# A minibinder against the helical face of a plasmid stabilization protein

The binder covered a mostly helical surface of its target, a plasmid stabilization system protein from a mine drainage metagenome. Hydrophobic side chains from the helices and a neighboring strand formed a patch there, bordered by tyrosines, arginines and a glutamate. The structures were all modeled, so every effect on binding described here is a prediction, not a measurement.

Target sequence: MATLRFTAPAREDLRALYAFIAADGPDRARTFAEKIYARCMLLTTHPLAGRARPEFSFVDQGLRSLPVRPIIVFYRYDELLDVVDIVRVVDGRRDLHTLFAD

Starting binder, 68 residues: KKRLKVVVDPNGNAKVVGVVTEDGEEEEVESAKEEASEYEIQQAIFLAQLQFPPSKDGKTRTFYAPFN

This is the structural model for those sequences.
């Protein structure tokens, strides 16, 4: 099993999403967080399950995405270290180019 | 139902410190490792860290996660 890590930007994304959903209902925020965690844990055994995103390679080499609708989890897999790094967790309805703009 | 006791430090970092019974008795962290799966432990830590960001008042926070 790969080691699962969350980068600082990914943790900030998750806290912001959690807080936003919790304003509507704490149970919904908990369900959201549990669902995201479960999907991320699947990457520790299937690190290539997500879609490769070479169109964003200028930002992050080896970037992949895994949908958890309406959310997209962006991650990379370091094969040498056997590490899955969760890079960003974002609403997939927004313009993704603005997310990775320099 | 038993609950994992998770402590979140002022920087927002969480760790499981024990198990709490329905009667409110606390069991040591070694019991948590025997009674809860690694998945349940890590999920509780993850959830606690989302709910309890870094604290302005320097206080630790406690989070309880049911399991089984």
């Amino acid at each position: 099993m790969a080691t699962l890590r969350f980068t600082a930007p990914a943790r900030e994304d998750l806290r912001a999403l959690y807080a936003f959903i919790a304003a509507d209902g704490p149970d919904r925020a908990r369900t959201f967080a549990e669902k995201i965690y479960a999907r991320c844990m699947l990457l520790t055994t299937h690190p290539l399950a997500g879609r490769a995103r070479p169109e964003f390679s200028f930002v992050d080499q080896g970037l992949r995405s895994l949908p958890v609708r309406p959310i997209i989890v962006f991650y990379r897999y370091d094969e040498l270290l056997d590490v899955v790094d969760i890079v960003r967790v974002v609403d997939g309805r927004r313009d993704l180019h603005t997310l990775f703009a320099d | 139902k038993k609950r994992l006791k998770v402590v979140v430090d002022p920087n927002g970092n969480a760790k499981v410190v024990g198990v709490v019974t329905e009667d409110g008795e606390e069991e040591e962290v070694e019991s948590a490792k025997e009674e809860a799966s690694e998945y349940e432990i890590q999920q509780a830590i993850f959830l606690a860290q989302l709910q309890f960001p870094p604290s302005k008042d320097g206080k630790t926070r406690t989070f309880y996660a049911p399991f089984n």

The starting binder laid its second helix across this surface. At one end, its Tyr39 rested on target Tyr37 and Met41, and its Gln43 also met Tyr37. In the middle, binder Phe46 contacted target Phe6, Leu14, Ala33 and Tyr37, while Leu47 lay against target Ala33 and Glu34. Farther along, binder Leu50 covered target Leu14 and Tyr18, Gln49 made a backbone hydrogen bond with target Arg15, and Gln51 hydrogen-bonded to target Tyr18.

A script chose the swaps, all in the binder. Each variant was built on the running best and compared with it.

## Y39W + Q43M + L50R

This variant was predicted to weaken binding greatly. It gave no reliable model of the complex, so its contacts are unknown. The swaps enlarged the ring beside target Tyr37 and Met41, replaced a neighboring amide with a thioether, and put a charge where leucine had covered target Leu14 and Tyr18. That charge seemed a poor match, but no swap was isolated. The starting design remained the running best.

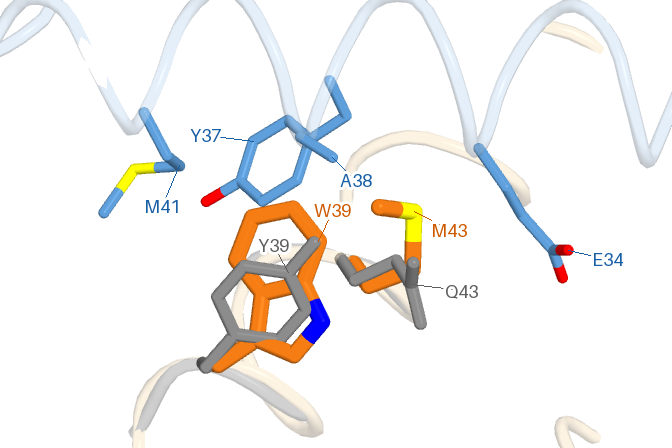
Y39W and Q43M, laid onto the earlier design's pose near target Glu34, Tyr37, Ala38 and Met41, with old side chains gray, new ones orange and target residues blue. In every panel, a dashed line is a polar contact in that particular model; the text counts only contacts that most of the models share.

## Y39F + P66Q

Predicted binding was weaker with this pair, and it was dropped. Binder Phe39 kept the tyrosine's contacts with target Tyr37 and Met41 and added Ala38, while binder Gln43 reached target Glu34. In the binder's fourth strand, Pro66 had grazed target Arg30, whereas Gln66 made no lasting contact. Losing proline's backbone restraint may have mattered, though the contacts gave no clear explanation.

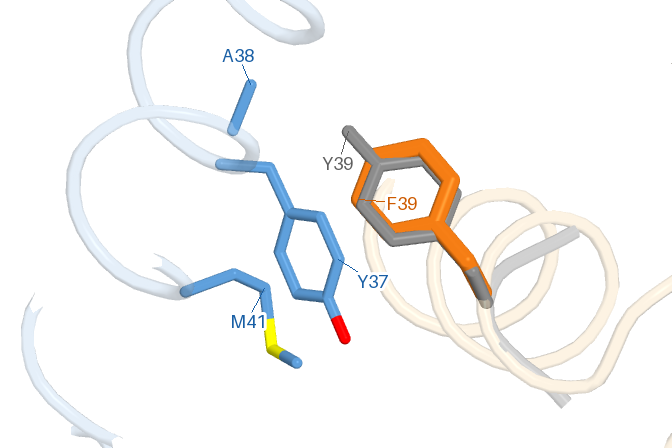
Y39F beside target Tyr37, Ala38 and Met41.

## G12R

G12R was computed to be unfavorable and was not kept. Gly12, in the binder's second strand, had only brushed target Arg15. The arginine lay against that residue, bringing two positive charges together, and the hydrogen bonds from binder Gln49 and Gln51 disappeared. Repulsion or crowding probably disturbed this edge of the interface.

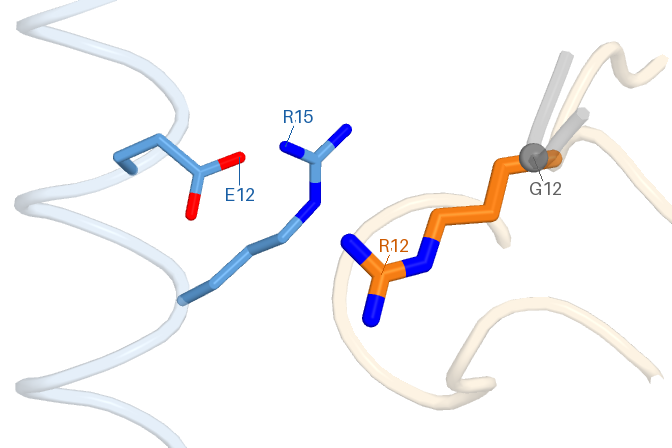
G12R with target Glu12 and Arg15.

## F46R + P54F + P66K

Together these swaps were expected to reduce affinity sharply, and they were discarded. The binder could not be placed on the target with any certainty. Its Phe46 had occupied the hydrophobic center, where arginine would be costly to bury. However, the binder also lost Pro54, in a loop near target Arg15, and Pro66, near target Arg30, so the cause was unresolved.

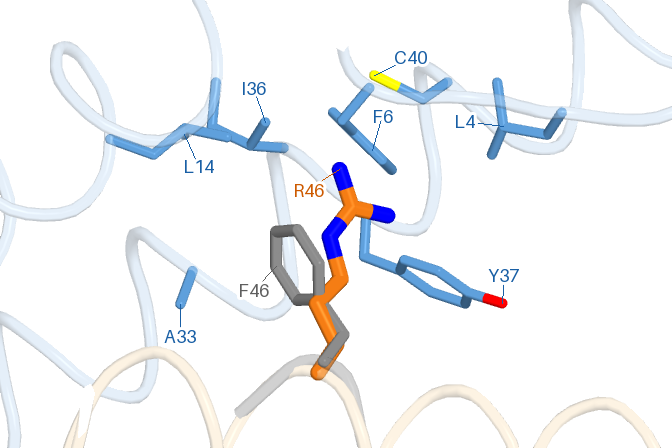
F46R laid onto the earlier design's pose, among target residues including Phe6, Leu14, Ala33 and Tyr37.

## Q43K + Q51A

This pair was predicted to strengthen binding and became the running best. Binder Lys43 lay along target Tyr37 as the glutamine had, and Ala51 still touched target Tyr18. The hydrogen bonds to target Tyr18 and Arg15 were both lost, so the design evidently could do without them. Lysine may have suited the vicinity of target Glu34, although no salt bridge appeared, and alanine may have steadied the helix. Neither swap could be credited alone.

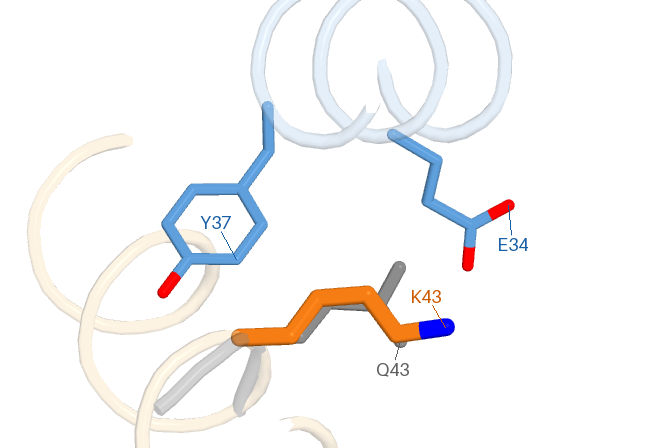
Q43K beside target Glu34 and Tyr37.

## F46L

Predicted binding was much weaker after F46L, so phenylalanine stayed. Binder Leu46 still reached target Phe6 and Tyr37 but lost Leu14 and Ala33. Hydrophobicity alone was apparently insufficient here: the site seemed to need a side chain broad enough to span it.

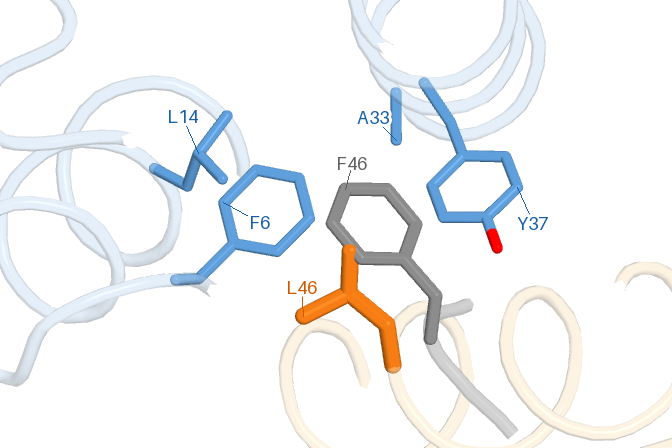
F46L among target Phe6, Leu14, Ala33 and Tyr37.

## L47V

L47V was expected to enhance affinity substantially, and it was carried forward. Binder Val47 retained the leucine's contacts with target Ala33 and Glu34 and added Arg30. Elsewhere, binder Lys43 now met target Glu34, and Phe63, in the fourth strand, met target Arg30. A shorter side chain thus gave a broader interface, plausibly because it let the binder settle closer to the target helix.

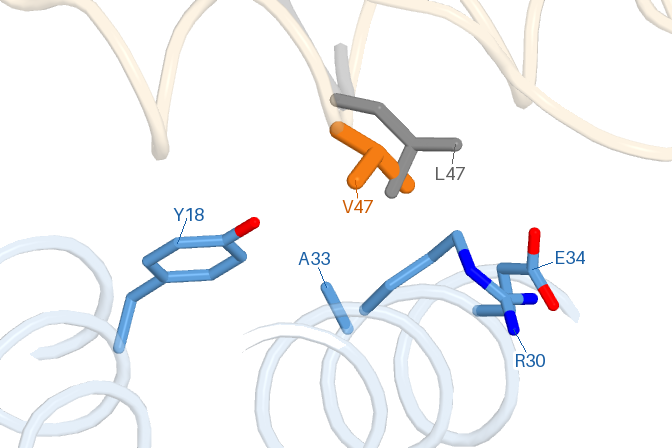
L47V with target Tyr18, Arg30, Ala33 and Glu34.

## Y39F

On its own, Y39F was predicted to be neutral, and tyrosine was retained. The binder's ring again contacted target Tyr37, Ala38 and Met41, suggesting that the hydroxyl contributed little. This also pointed to P66Q as the liability in the earlier pair, although the background had since changed.

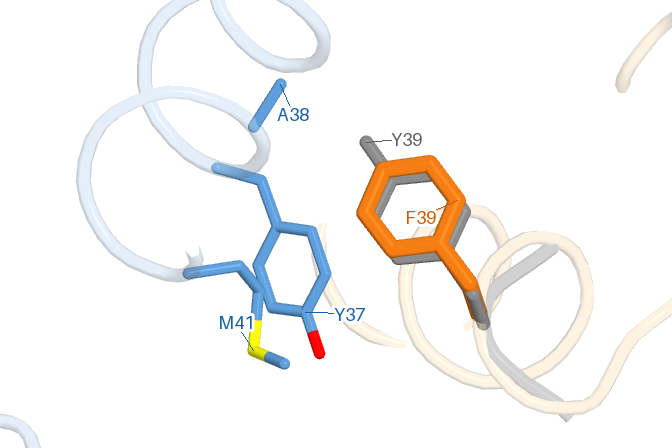
Y39F against target Tyr37, Ala38 and Met41.

## Y39F + L50F

This combination was predicted to be deleterious and was set aside. Because Y39F alone had been neutral in the same background, L50F was the likely cause. Binder Leu50 had by now been contacting target Leu14, Arg15 and Tyr18. Phenylalanine kept these and added Arg11, while binder Phe46 lost target Ala33. The larger ring may have fitted awkwardly despite its extra reach.

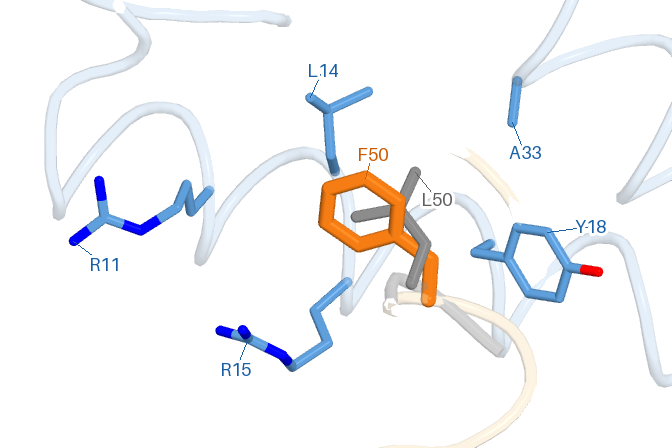
L50F with target Arg11, Leu14, Arg15, Tyr18 and Ala33.

## F63Y

F63Y left predicted binding essentially unchanged and was not adopted. Binder Tyr63 only skimmed target Arg30, against which the phenylalanine had rested, and binder Val47 lost target Glu34. Neither contact seemed critical by itself.

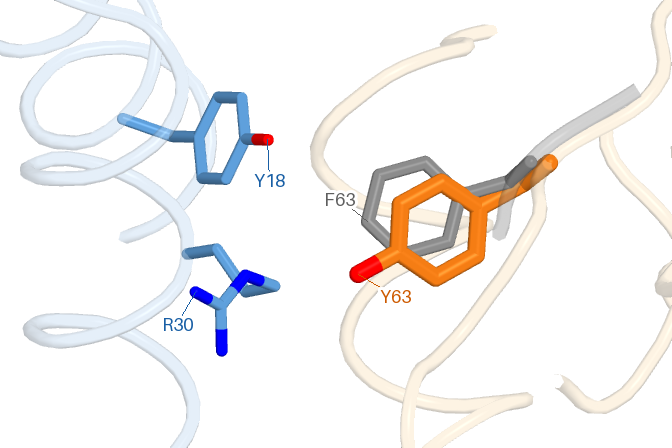
F63Y near target Tyr18 and Arg30.

## L50Q + A51L + Y64W

These swaps were computed to be strongly unfavorable and were rejected. No dependable binding arrangement emerged. Glutamine put a polar amide where binder Leu50 had covered target Leu14, leucine added bulk beside target Tyr18, and tryptophan enlarged a strand residue that had scarcely reached target Arg30. Any of these could have contributed.

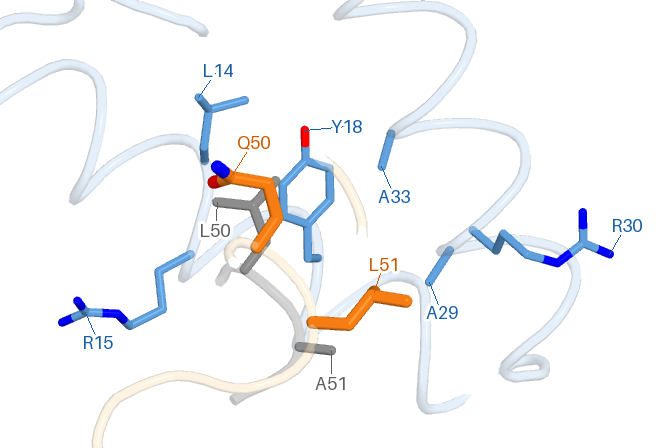
L50Q and A51L with target residues including Leu14, Arg15, Tyr18 and Arg30.

## E40T + F63Y

The pair was expected to have little effect on affinity, and the running best stood. Binder position 40, in the second helix, made no persistent target contact as either glutamate or threonine. Tyr63 behaved as before, loosening its hold on target Arg30 while binder Val47 lost target Glu34.

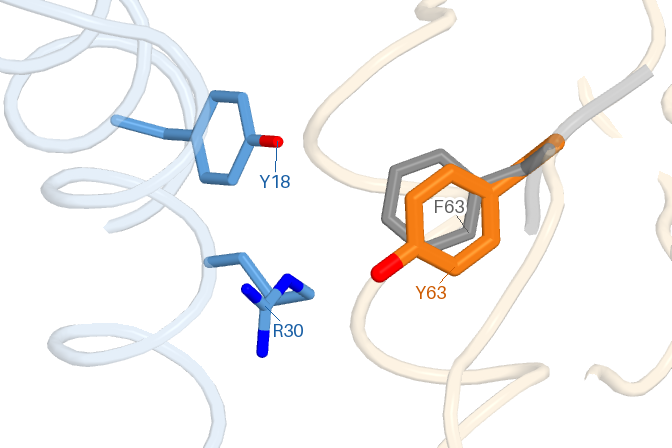
F63Y, from the variant also carrying E40T, near target Tyr18 and Arg30.

## V47T

Predicted binding was about the same with V47T, so valine stayed. Binder Thr47 held on to target Arg30 and Ala33 but not Glu34. Threonine shares valine's compact, beta-branched shape with a hydroxyl in place of a methyl, which suggested that shape mattered more here than strict hydrophobicity.

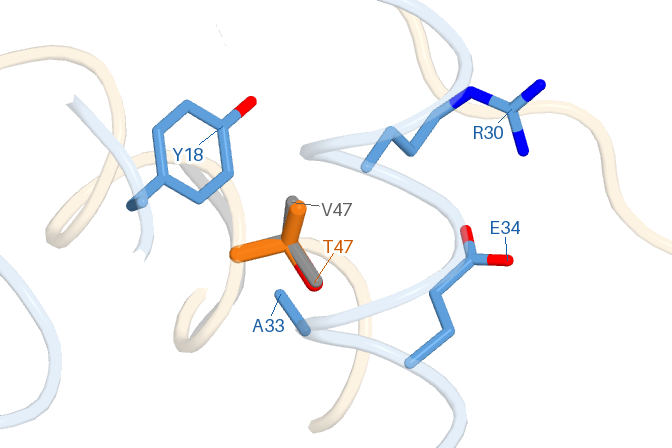
V47T with target Tyr18, Arg30, Ala33 and Glu34.

## V47A + A51P + P66T

This variant was predicted to be highly deleterious and went no further. Binder Ala47 made only glancing contact with target Tyr18 and Ala33, and Thr66 gave up the proline's contact with target Arg30. Binder Pro51 still touched target Tyr18, and Leu50 gained target Ala33. Alanine may have been too small, and proline may have strained the helix, but these effects could not be separated.

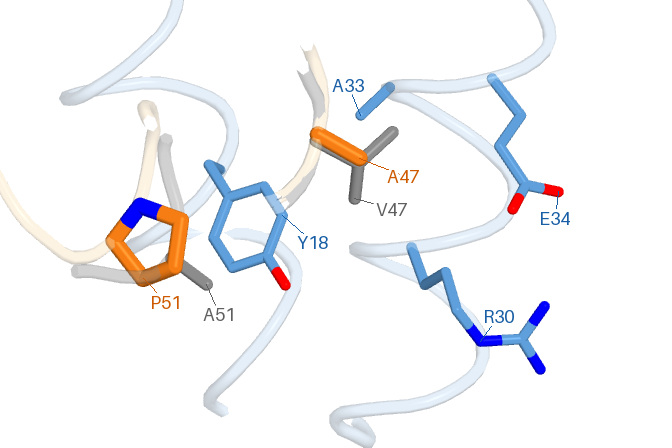
V47A and A51P near target Tyr18, Arg30, Ala33 and Glu34.

## Y39G + F46L + F63V

Replacing these aromatic residues was predicted to weaken binding severely, and the variant was abandoned. Binder Gly39 hardly reached target Tyr37, Leu46 retained only target Phe6, and Val63 no longer held target Arg30. Binder Val47 also lost target Glu34, and Pro66 lost target Arg30. F46L had already carried a large predicted penalty alone, so the cost of the other swaps remained unclear.

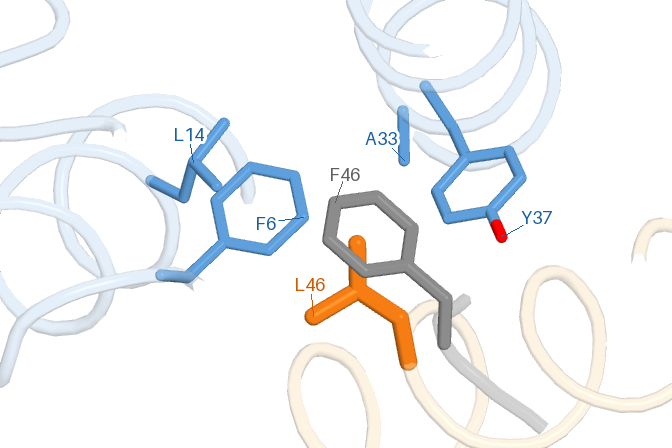
F46L, from the variant also carrying Y39G and F63V, with target Phe6, Leu14, Ala33 and Tyr37.

## Q42M + L50I

These swaps were predicted to be neutral and were not kept. Binder position 42, in the second helix, stayed at the fringe of target Tyr37, and Ile50 preserved the leucine's contacts with target Leu14, Arg15 and Tyr18. Binder Phe46 lost target Ala33, so that same loss probably did not by itself explain the L50F result.

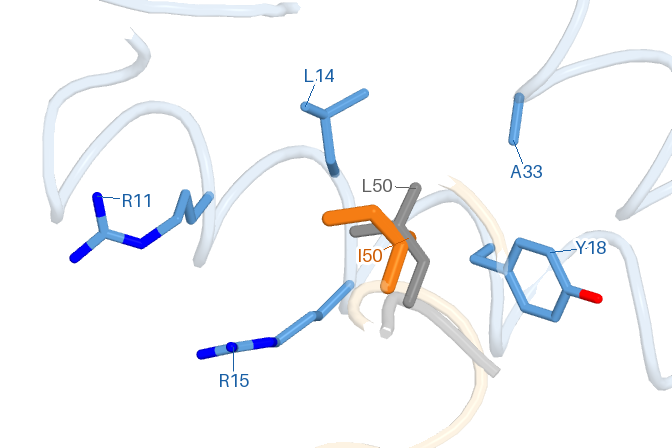
L50I with target Arg11, Leu14, Arg15, Tyr18 and Ala33.

## K43H

K43H was computed to be markedly unfavorable, and lysine remained. Binder His43 touched target Glu34 and Tyr37 just as lysine had. However, binder Val47 lost target Arg30 and Glu34, while Gln49 regained its backbone hydrogen bond with target Arg15. The stiffer, mostly uncharged ring may have shifted the helix, though the contacts only partly explained so large a change.

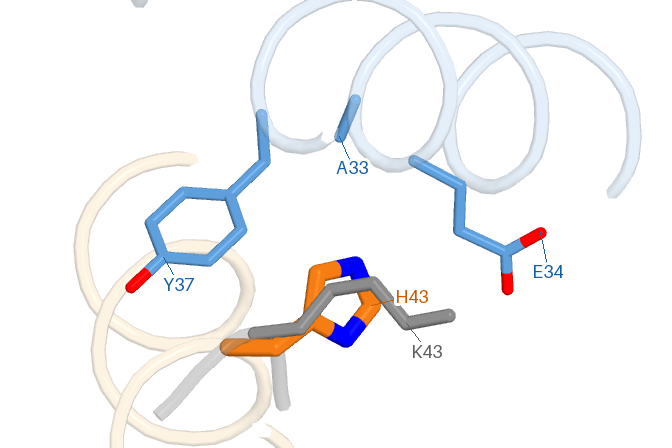
K43H beside target Ala33, Glu34 and Tyr37.

## V19Y + S31K + F46W

This variant was expected to enhance affinity and became the running best. Binder Trp46 engaged target Phe6, Leu14, Ala33 and Tyr37, as phenylalanine had. Position 19, in the binder's second strand, and position 31, in its first helix, had no sustained contact before or after. Fuller coverage by the larger indole was a plausible explanation, but the other swaps could have helped through the binder's fold.

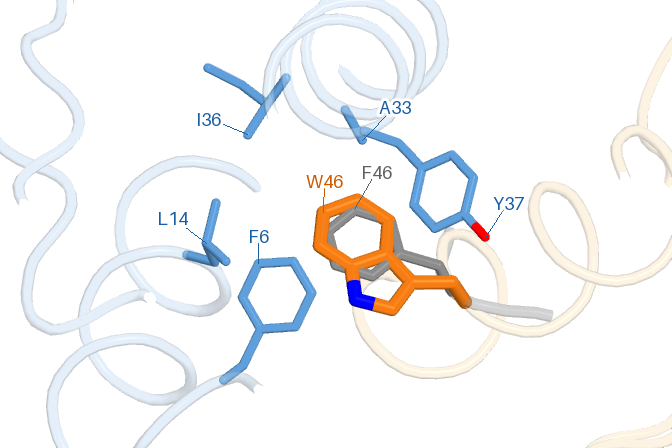
F46W among target Phe6, Leu14, Ala33, Ile36 and Tyr37.

## W46F + V47E

Predicted binding was far weaker with this pair, which was rejected. Binder Phe46 kept the tryptophan's partners, but Glu47 lost the valine's packing and brought a negative charge close to target Glu34. Binder Phe63 lost target Arg30, and a new salt bridge between binder Lys43 and target Glu34 did not compensate. Since phenylalanine had served at position 46 before, the glutamate was probably the main problem.

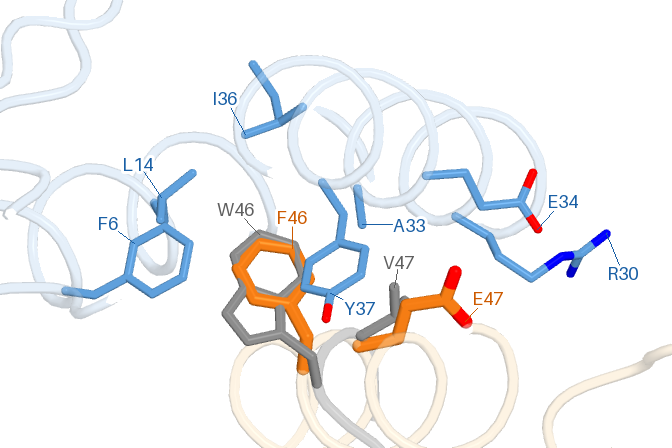
W46F and V47E with target residues including Phe6, Leu14, Arg30, Ala33, Glu34 and Tyr37.

## The final design

The best design overall carried V19Y + S31K + Q43K + F46W + L47V + Q51A. Its predicted binding was much stronger than the starting design's, and its interface was modeled with confidence.

Final binder: KKRLKVVVDPNGNAKVVGYVTEDGEEEEVEKAKEEASEYEIQKAIWVAQLAFPPSKDGKTRTFYAPFN

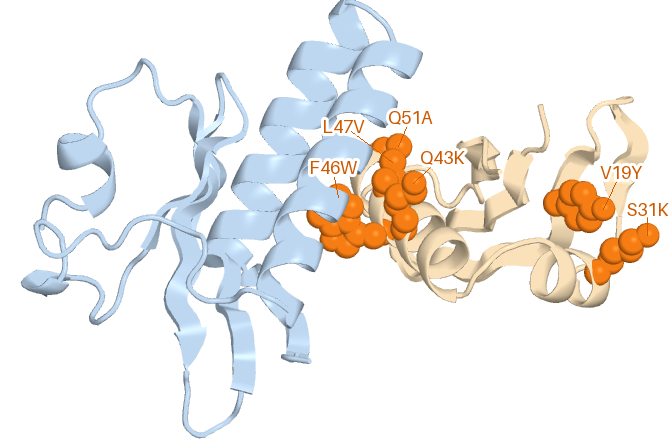
The final complex, with the target pale blue, the binder pale orange and the side chains that differ from the start shown as orange spheres.

## What this target wants from a binder

The predictions favored a helix centered on a large aromatic residue at binder position 46, tryptophan or phenylalanine, spanning target Phe6, Leu14, Ala33 and Tyr37. Beside it, position 47 did best with a compact, beta-branched side chain, valine or threonine, against target Arg30 and Ala33.

At binder position 43, the models favored lysine along target Glu34 and Tyr37. Position 39 accepted tyrosine or phenylalanine over target Tyr37 and Met41, position 50 suited leucine or isoleucine over target Leu14 and Tyr18, and alanine sufficed at 51. Binder Phe63 and Pro66 added contact with target Arg30. Tyrosine was tolerated at 63, while every variant replacing Pro66 fared worse, though always with other swaps.

The predictions argued most directly against leucine at binder positions 46 and 47, histidine at 43, and arginine at 12, next to target Arg15. With less certainty, they disfavored an acid at 47 near target Glu34, a charge at 46, and polar or bulkier residues at 50. Overall, close packing appeared to matter more than the hydrogen bonds at the edge of the site.